The target was molybdopterin-guanine dinucleotide biosynthesis protein B from Hippea.

Target sequence: MRPFFIGFVGHSGMGKTTLIEKLIKRFSQDGYVVGAIKHDAHEFEIDYPGKDSYRMKHAGAKRVVLSSAQKFALIEDRDEEKDLDQIKELFDDCDIVFVEGYKLGDIVKIEVHRKEKGDNLLINQGVENIVAVASDEKLNLPVKCFDIDGIDGLVSFIKTFLKHNENT

Starting minibinder sequence: SRKKRIKMLIKYFKLPAKNSKGKKKKDHKFAAKLLEKLESGKVTLEEAAEIARKKGVRVLYLYLVVVLS

A model of the two together, with the target as the first chain:
Amino acid sequence: MRPFFIGFVGHSGMGKTTLIEKLIKRFSQDGYVVGAIKHDAHEFEIDYPGKDSYRMKHAGAKRVVLSSAQKFALIEDRDEEKDLDQIKELFDDCDIVFVEGYKLGDIVKIEVHRKEKGDNLLINQGVENIVAVASDEKLNLPVKCFDIDGIDGLVSFIKTFLKHNENT
Amino acid sequence: SRKKRIKMLIKYFKLPAKNSKGKKKKDHKFAAKLLEKLESGKVTLEEAAEIARKKGVRVLYLYLVVVLS
């Protein structure tokens, strides 16, 4: 069965990560194998000074692997960014993958919005594949608008996509 | 209402996509035309979903069976 990928897009500070954390918890509790992808447009660090892997990486290693019976981690420098299709290949054992970012990616997306940003909505700017908006206000849109603070409606909506992903 | 959402969705598929050219432009034209047939009553929602499924325009199919349903 192919994993279902669903994106979360919106302006910085709109609560995309918090929403994804809630969804990961809920879908995991419901028995789904859940993956996550975050697109970061800037250099990032996921390790701490003093850790063996941090030291190895910062001594000049192109690639460091941490491996145990319970976890696997890969840290590598790249000259060219992996594209979304290449990253998706890592998730064949997942049922659903929540993707933060990749506004221009070829995946269905939920726009995350709060009223403090006004009517500056990506769906009105031609950002493709937006199938719903999660917001703290009611909006007049071509798609459904869900309450960002109470995720039950959004959970049910996403599960409907999973049903139809299996039928295609 | 669904009729209002169909009209708005037609407009959405007609918006210029920021980086979409070539292949996605064709799918958007197809989507807009099929939604216009749905709006006018020339096809039912169920018929439109089957047409989109057979054409292989997966995102349009999902709009019809999930978003508009």
């Amino acid at each position: 069965m192919r994993p279902f990928f669903i994106g979360f897009v919106g302006h910085s500070g709109m609560g995309k990560t918090t929403l994804i954390e809630k969804l990961i918890k809920r879908f995991s509790q419901d028995g789904y194998v859940v993956g996550a992808i975050k697109h970061d447009a800037h250099e990032f660090e996921i390790d701490y000074p003093g850790k063996d892997s941090y030291r190895m990486k910062h001594a000049g290693a192109k690639r460091v692997v941490l491996s145990s019976a319970q976890k696997f981690a890969l840290i590598e420098d790249r000259d060219e960014e992996k594209d979304l299709d290449q990253i998706k290949e890592l998730f064949d054992d997942c049922d659903i993958v929540f993707v933060e970012g990749y506004k221009l990616g070829d995946i269905v997306k939920i726009e995350v919005h709060r009223k403090e940003k006004g009517d500056n909505l990506l769906i009105n700017q031609g950002v493709e594949n937006i199938v719903a908006v999660a917001s703290d206000e009611k909006l007049n849109l071509p798609v459904k608008c869900f309450d960002i603070d109470g995720i039950d409606g959004l959970v049910s909506f996403i599960k409907t996509f999973l049903k139809h992903n299996e039928n295609t | 209402s669904r009729k209002k959402r169909i009209k708005m969705l037609i407009k959405y598929f007609k918006l210029p996509a920021k980086n979409s050219k070539g292949k996605k432009k064709k799918d958007h034209k197809f989507a807009a035309k099929l939604l216009e047939k749905l709006e006018s009553g020339k096809v039912t929602l169920e018929e439109a979903a089957e047409i989109a499924r057979k054409k292989g325009v997966r995102v349009l199919y999902l709009y019809l069976v999930v978003v508009l349903s």

All structures and binding effects described here were computed, and none was measured.

## Mutant 1: Tyr61Phe/Val66Thr

In binder helix 4, Tyr61 grazed target His164 and Thr168, while Val66 lay against target Phe157, Thr160, Phe161 and His164. Predicted binding dropped sharply with Tyr61Phe/Val66Thr. The mutant could not be placed reliably on the target. A threonine hydroxyl may suit that aromatic patch poorly, although neither mutation was tested alone.

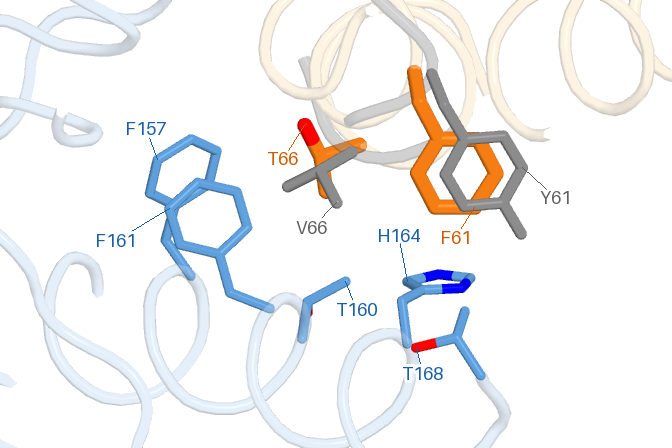
Val66Thr and Tyr61Phe near target Phe157, Phe161 and His164, with old side chains gray, new ones orange and target residues blue. Each close-up shows one of several predicted models, with close polar atoms joined by dashes; the description keeps to bonds found in a majority of the models.

## Mutant 2: Tyr12Phe/Ala17Asp

In binder helix 1, Tyr12 contacted target Ile123 and Val127 and hydrogen-bonded to the backbone of Val127, Asn129 and Ile130. Ala17 touched target Glu128. With Tyr12Phe/Ala17Asp, the modelled complex seemed more loosely bound, and its geometry was uncertain. Phenylalanine lacks the hydroxyl for those bonds, and aspartate could repel Glu128; either might explain the loss.

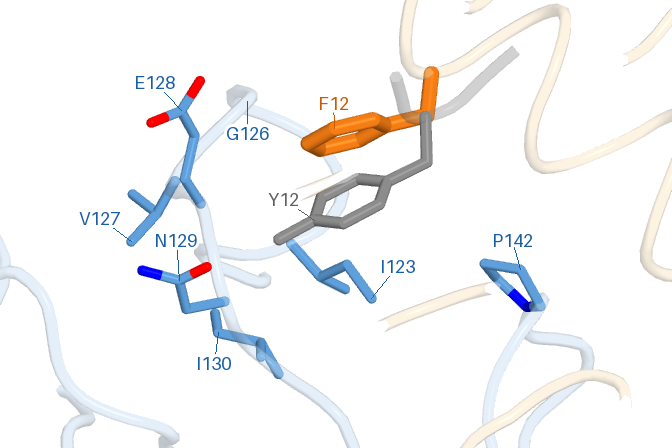
Tyr12Phe beside target Ile123, Val127, Asn129 and Ile130.

## Mutant 3: Met8Ala/Lys24Asn/His28Tyr/Val59Thr

Binder Met8, in helix 1, covered target Asn140, Leu141 and Pro142. In helix 2, Lys24 formed salt bridges with target Asp106 and Glu128, and His28 touched Glu128. Val59, in helix 4, met target Asn129. This form was predicted to perform worse than the working design, still the starting sequence. No dependable pose emerged. Lost nonpolar surface at binder position 8 was one of several possible causes.

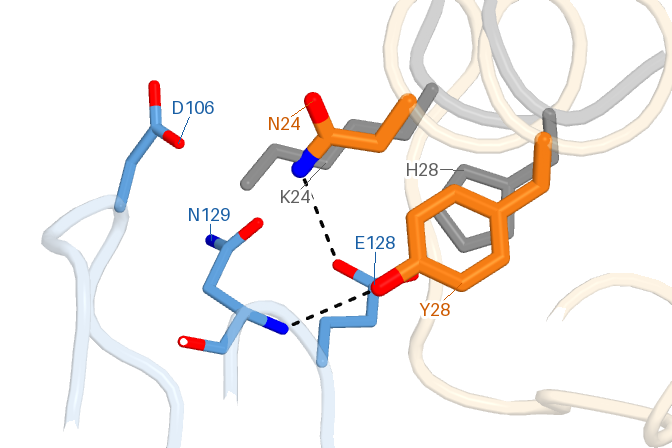
Lys24Asn and His28Tyr near target Asp106, Glu128 and Asn129.

## Mutant 4: Leu15Tyr

Binder Leu15, in helix 1, rested on target Gly126. Computed binding fell with Leu15Tyr, and no clear binding arrangement was found. Because glycine lets a partner approach the backbone closely, a long, rigid ring may have been difficult to accommodate.

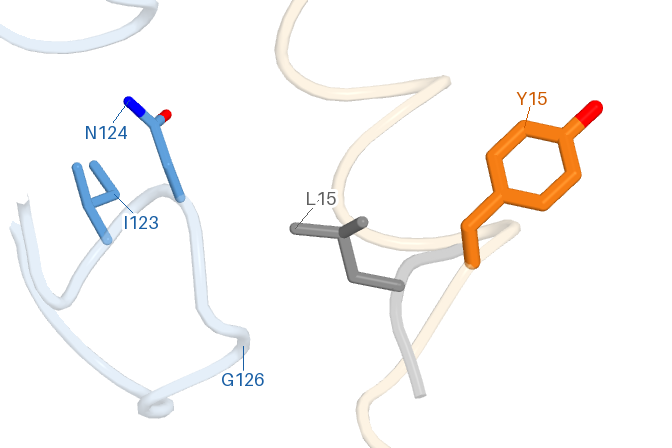
Leu15Tyr near target Ile123, Asn124 and Gly126.

## Mutant 5: Arg58Gln/Leu62Ile

In binder helix 4, Arg58 hydrogen-bonded to target Asn165 and Thr168, and Leu62 contacted target Phe161. With Arg58Gln/Leu62Ile, the predicted complex seemed much more loosely bound and had no well-defined pose. Glutamine may have been too short to preserve the bonds, while isoleucine's branching may have altered the fit against Phe161.

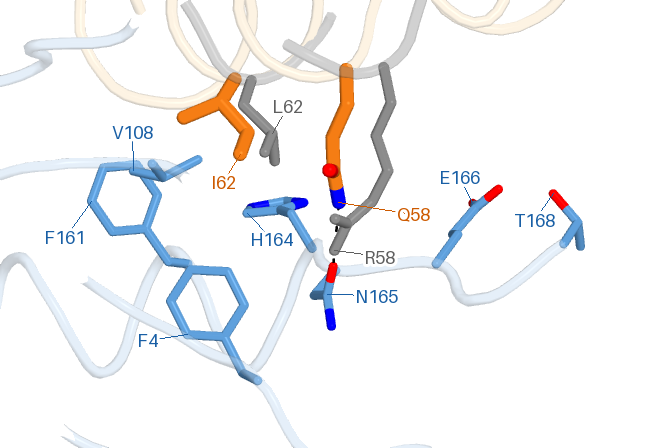
Leu62Ile and Arg58Gln near target Phe161, Asn165 and Thr168.

## Mutant 6: Lys18Ser/Val59Gln

Binder Lys18, in helix 1, brushed target Gln125 and Gly126, and Val59 lay against target Asn129. The Lys18Ser/Val59Gln form was predicted to perform far worse than the working design. Its placement was unresolved. Valine had the firmer contact, so replacing it with a longer, polar residue was a plausible but unproven cause.

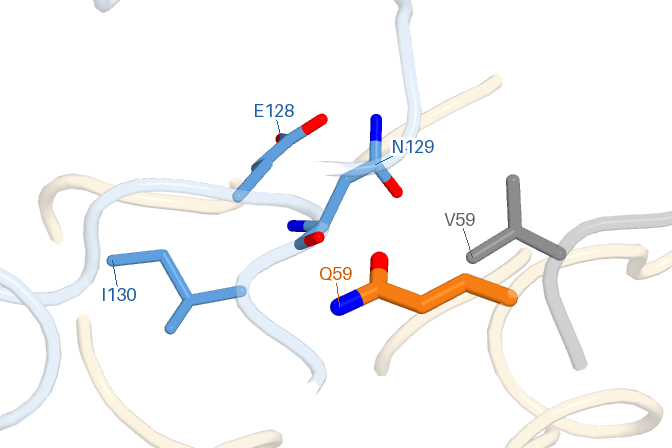
Val59Gln beside target Glu128, Asn129 and Ile130.

## Mutant 7: Leu62Phe

Binder Leu62 touched only Phe161 on the target. Predicted binding rose with Leu62Phe, which became the working design. Phe62 kept that contact and also reached target Phe4, His164, Asn165 and Thr168, suggesting that the ring filled space leucine had left open among aromatic neighbours. Binder Tyr61 gained a hydrogen bond to target Asn167. These gains apparently outweighed binder Val66 losing target His164 and binder Arg58 approaching the similarly charged target Arg2.

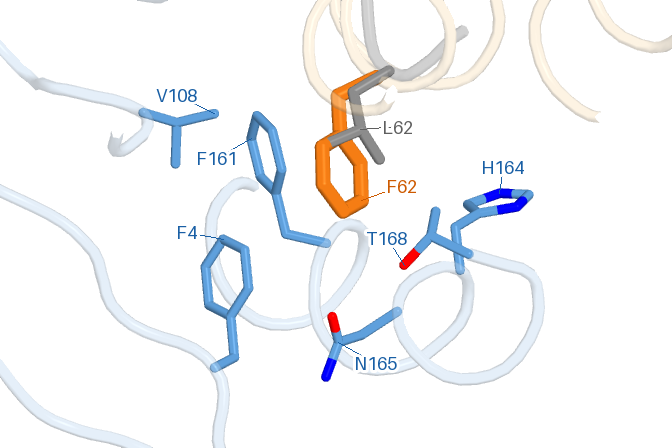
Leu62Phe among target Phe4, Phe161, His164, Asn165 and Thr168.

## Mutant 8: Met8Ile

Binder Met8 now contacted target Leu141 and Pro142. With Met8Ile, the modelled complex seemed more loosely bound. Ile8 reached only Pro142; binder Leu9 lost that proline, and binder Tyr12 lost its packing and hydrogen bond with target Val127. The shorter, branched side chain probably unsettled helix 1, which small contact gains along helix 4 did not offset.

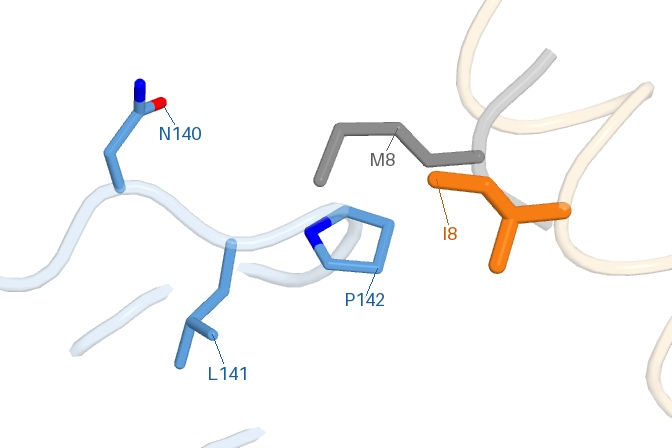
Met8Ile beside target Asn140, Leu141 and Pro142.

## Mutant 9: Arg58Ile/Tyr61Arg/Phe62Trp/Val65Glu

Along binder helix 4, Arg58 bonded to target Asn165 and Thr168, Tyr61 bonded to Asn167, Phe62 occupied the site around Phe4 and Phe161, and Val65 touched His164. This form was predicted to perform far worse than the working design. Ile58 made no lasting contact, and Glu65 only skimmed target His164. Trp62 added target Val108 but lost Thr168. Arg61 bonded to the backbone of target His164 and formed a salt bridge with Glu166, apparently too little to replace the lost interactions.

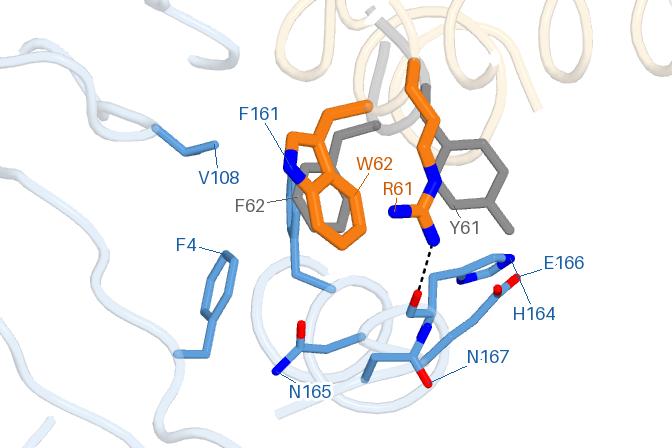
Phe62Trp and Tyr61Arg near target Phe4, Phe161, His164 and Glu166.

## Mutant 10: Pro16Ala/Lys24Asn

Binder Pro16, in helix 1, touched target Glu128, while Lys24 contacted target Asp106 and formed a salt bridge with Glu128. Computed binding increased with Pro16Ala/Lys24Asn, and both mutations were carried forward. Asn24 hydrogen-bonded to Glu128, whereas Ala16 made only glancing contact. Binder Tyr12 gained target Gly126, Leu15 gained target Gln125, and Asn19 bonded to the Gln125 backbone. Removing proline may have let helix 1 settle against this stretch. Neither mutation was isolated, however, and Lys24Asn had also appeared in the weaker-ranked mutant 3.

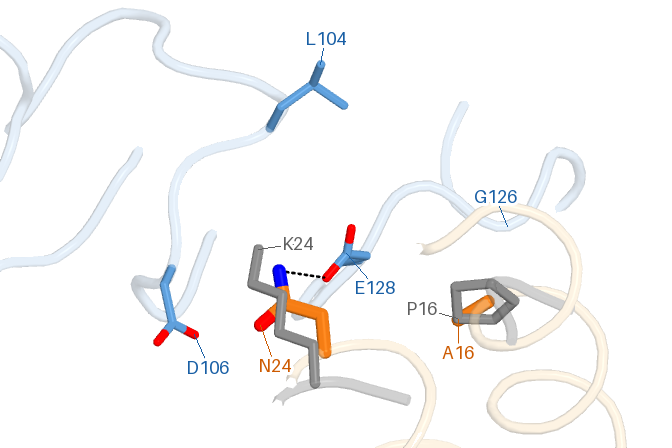
Lys24Asn and Pro16Ala near target Asp106, Gly126 and Glu128.

## Mutant 11: Leu9Ile/Tyr12Trp/Tyr61Ser/Phe62Leu

Binder Leu9 contacted target Pro142, and Tyr12 bonded to the backbone of the target loop around Asn129. Tyr61 engaged target Asn167 and Thr168, and Phe62 filled its aromatic site. With these mutations, the predicted complex seemed far more loosely bound. Ile9 kept Pro142, but Trp12 exchanged the backbone bonds for a bond to target Asn124 and contact with Pro142 and Val143. Ser61 disengaged, and Leu62 retained only target Phe161 and His164. Both binder helices had probably lost important anchors.

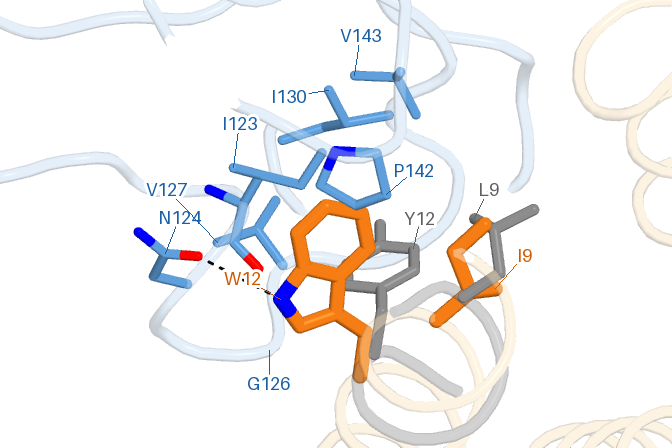
Tyr12Trp and Leu9Ile near target Ile123, Asn124, Pro142 and Val143.

## Mutant 12: Leu9Phe/Arg58Glu/Phe62Tyr/Val65Ala

Binder Leu9 touched target Pro142, Arg58 bonded to Asn165 and Thr168, Phe62 sat by Phe4 and Phe161, and Val65 met His164. The mutant was predicted to perform much worse than the working design, with no trustworthy pose. Glu58 might have complemented target Arg2, but it could not donate arginine's hydrogen bonds. The added hydroxyl at binder position 62 may also have fitted poorly.

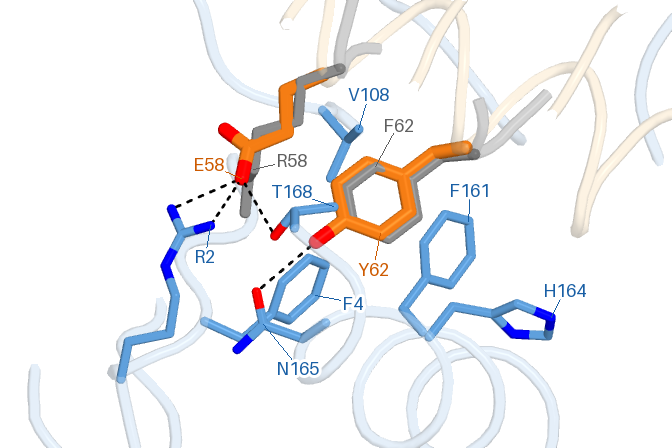
Phe62Tyr and Arg58Glu near target Arg2, Phe4, Phe161 and Asn165.

## Mutant 13: Tyr12Ile/Val59Glu

Binder Tyr12 lay against target Ile123, Gly126 and Val127 while bonding to the loop backbone, and Val59 contacted target Val108 and Asn129. Predicted binding fell steeply with Tyr12Ile/Val59Glu. The binder's position could not be established. Isoleucine offered neither ring nor hydroxyl, and glutamate introduced charge where the target presented nonpolar Val108, so both mutations may have contributed.

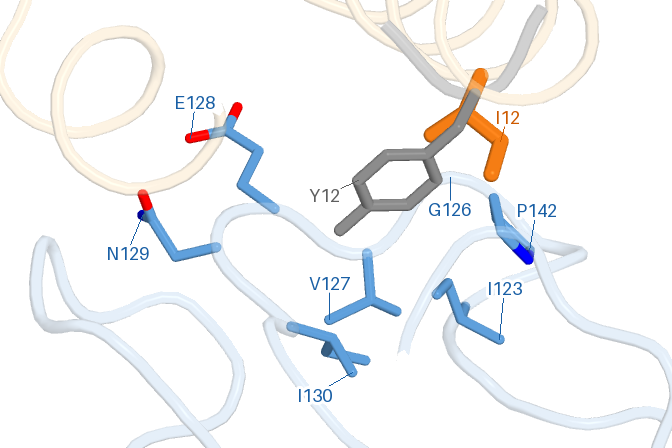
Tyr12Ile beside target Ile123, Val127, Asn129 and Ile130.

## Mutant 14: Leu15Phe/Val66Trp

Binder Leu15 rested on target Gln125 and Gly126, and Val66 on target Phe157, Thr160 and Phe161. With Leu15Phe/Val66Trp, the modelled complex seemed much more loosely bound and lacked a reliable geometry. Large rings may have crowded these close contacts, consistent with the earlier result for Leu15Tyr.

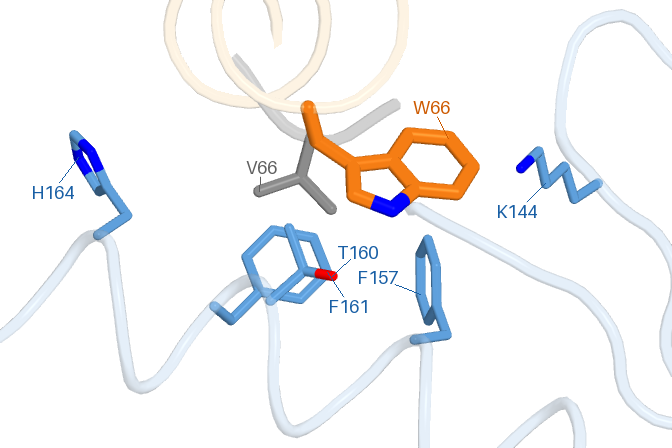
Val66Trp near target Phe157, Thr160, Phe161 and His164.

## Mutant 15: Arg58His

Binder Arg58 hydrogen-bonded to target Asn165 and Thr168 while lying close to the positive target Arg2. The Arg58His form was predicted to perform far worse than the working design. His58 still touched Thr168 but made neither bond. Binder Arg53, in helix 3, also lost target Asn167, and Val59 lost target Val108. This single mutation suggested that arginine's reach and hydrogen bonding outweighed any repulsion from Arg2.

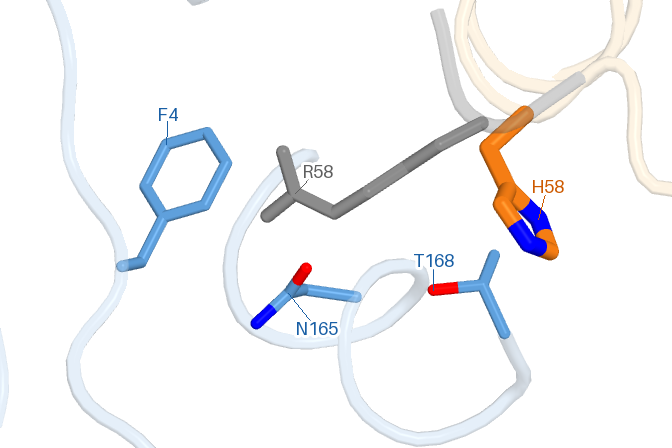
Arg58His near target Phe4, Asn165 and Thr168.

## Mutant 16: Lys26Arg/His28Asn/Glu36Lys/Leu64Phe

Binder His28 lay against target Glu128 and hydrogen-bonded to it. Lys26 and Glu36, in helix 2, and Leu64, in helix 4, had no persistent target contacts. Computed binding rose with these mutations, and all were retained in the working design. Asn28 preserved the bond, and binder Asn24 gained packing against Glu128, while Arg26, Lys36 and Phe64 remained off the interface. The contacts did not clearly explain the gain, which may have involved the binder's own fold.

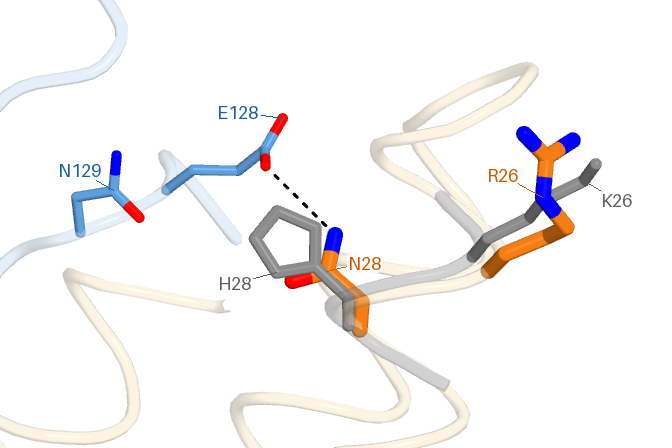
His28Asn and Lys26Arg, with target Glu128 and Asn129.

## Mutant 17: Arg5Met/Asn28Ser/Arg58Gln/Tyr61Phe

Binder Arg5, in helix 1, skimmed target Leu141 through Lys144. Asn28 hydrogen-bonded to target Glu128, Arg58 to Asn165 and Thr168, and Tyr61 to Asn167. With these mutations, the predicted complex seemed far more loosely bound. Met5 remained marginal, Ser28 and Gln58 only brushed their partners, and Phe61 shifted to target His164. Binder Phe62 also lost target Thr168. The combined loss of hydrogen bonds was the likeliest explanation.

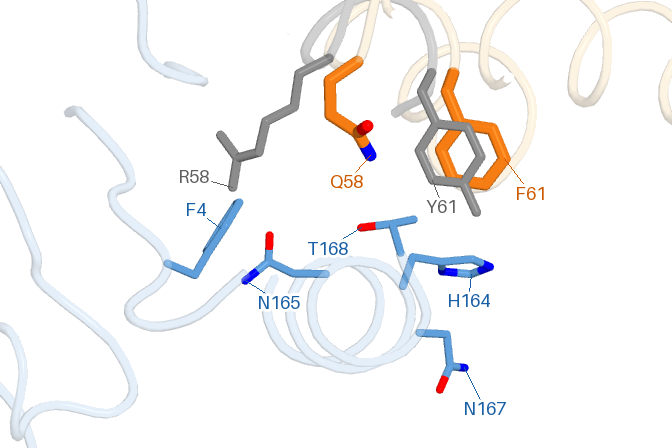
Arg58Gln and Tyr61Phe near target His164, Asn165, Asn167 and Thr168.

## Mutant 18: Arg5Leu/Asn24Arg/Arg58Met/Val59Leu

Binder Arg5 lightly touched the target segment around Pro142, Asn24 contacted Glu128, Arg58 bonded to Asn165 and Thr168, and Val59 met Val108 and Asn129. This form was predicted to perform far worse than the working design. Leu5 settled on target Pro142, and Leu59 added target Asp106 and Ile107. Arg24 formed a salt bridge with target Glu128 and bonded to the Leu104 backbone, but approached the positive Lys109. Met58 touched target Thr168 without hydrogen bonding. Given the Arg58His result, that loss may have outweighed the added contacts.

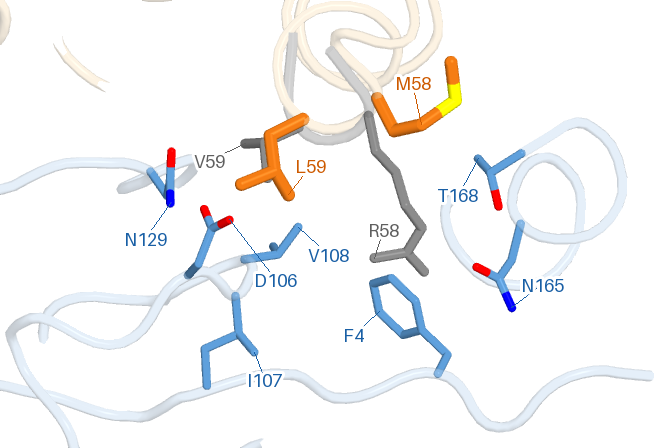
Val59Leu and Arg58Met near target Val108, Asn129, Asn165 and Thr168.

## Final design and target preferences

Mutant 16 was best overall, carrying Pro16Ala/Lys24Asn/Lys26Arg/His28Asn/Glu36Lys/Leu62Phe/Leu64Phe. It was predicted to bind far better than the starting design, with a confidently modelled interface.

Final sequence: SRKKRIKMLIKYFKLAAKNSKGKNKRDNKFAAKLLKKLESGKVTLEEAAEIARKKGVRVLYFYFVVVLS

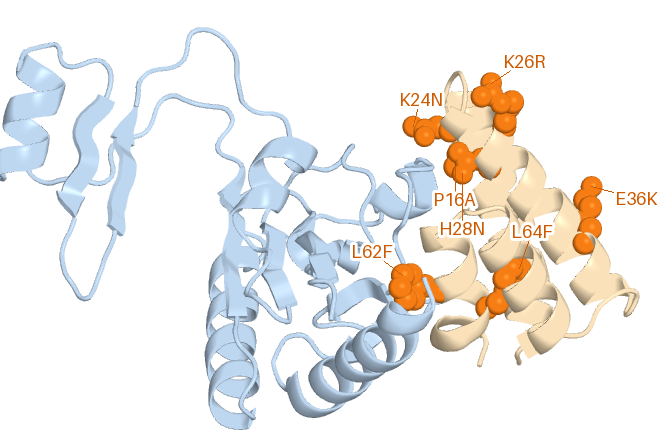
The final complex, with the target pale blue, the binder pale orange and side chains differing from the start shown as orange spheres.

In binder helix 4, the predictions favored phenylalanine at position 62, against target Phe4, Val108 and Phe161, and arginine at 58, bonding to target Asn165 and Thr168. Every mutant that replaced Arg58 fared far worse. Tyr61, bonding to target Asn167, and compact valines at 59, 65 and 66 were also favored, although these were only changed in combinations. Binder Tyr63 and Val67 contacted the target around Val131 but were never varied.

In helix 1, the predictions favored flexible methionine at 8 beside target Pro142, tyrosine at 12 for its bonds to the target backbone at Val127, Asn129 and Ile130, and leucine at 15 over target Gly126. Alanine at 16 and neutral asparagines at 24 and 28, near target Glu128, were favored along with their accompanying mutations.

The predictions disfavored shortening binder Met8, removing the Tyr12 hydroxyl, placing rings at 15 or 66, and introducing polar residues at 59 or 66, though most of this evidence came from combined mutations. Above all, they favored keeping the hydrogen bonds of Arg58, whose loss was never offset by new packing or salt bridges elsewhere.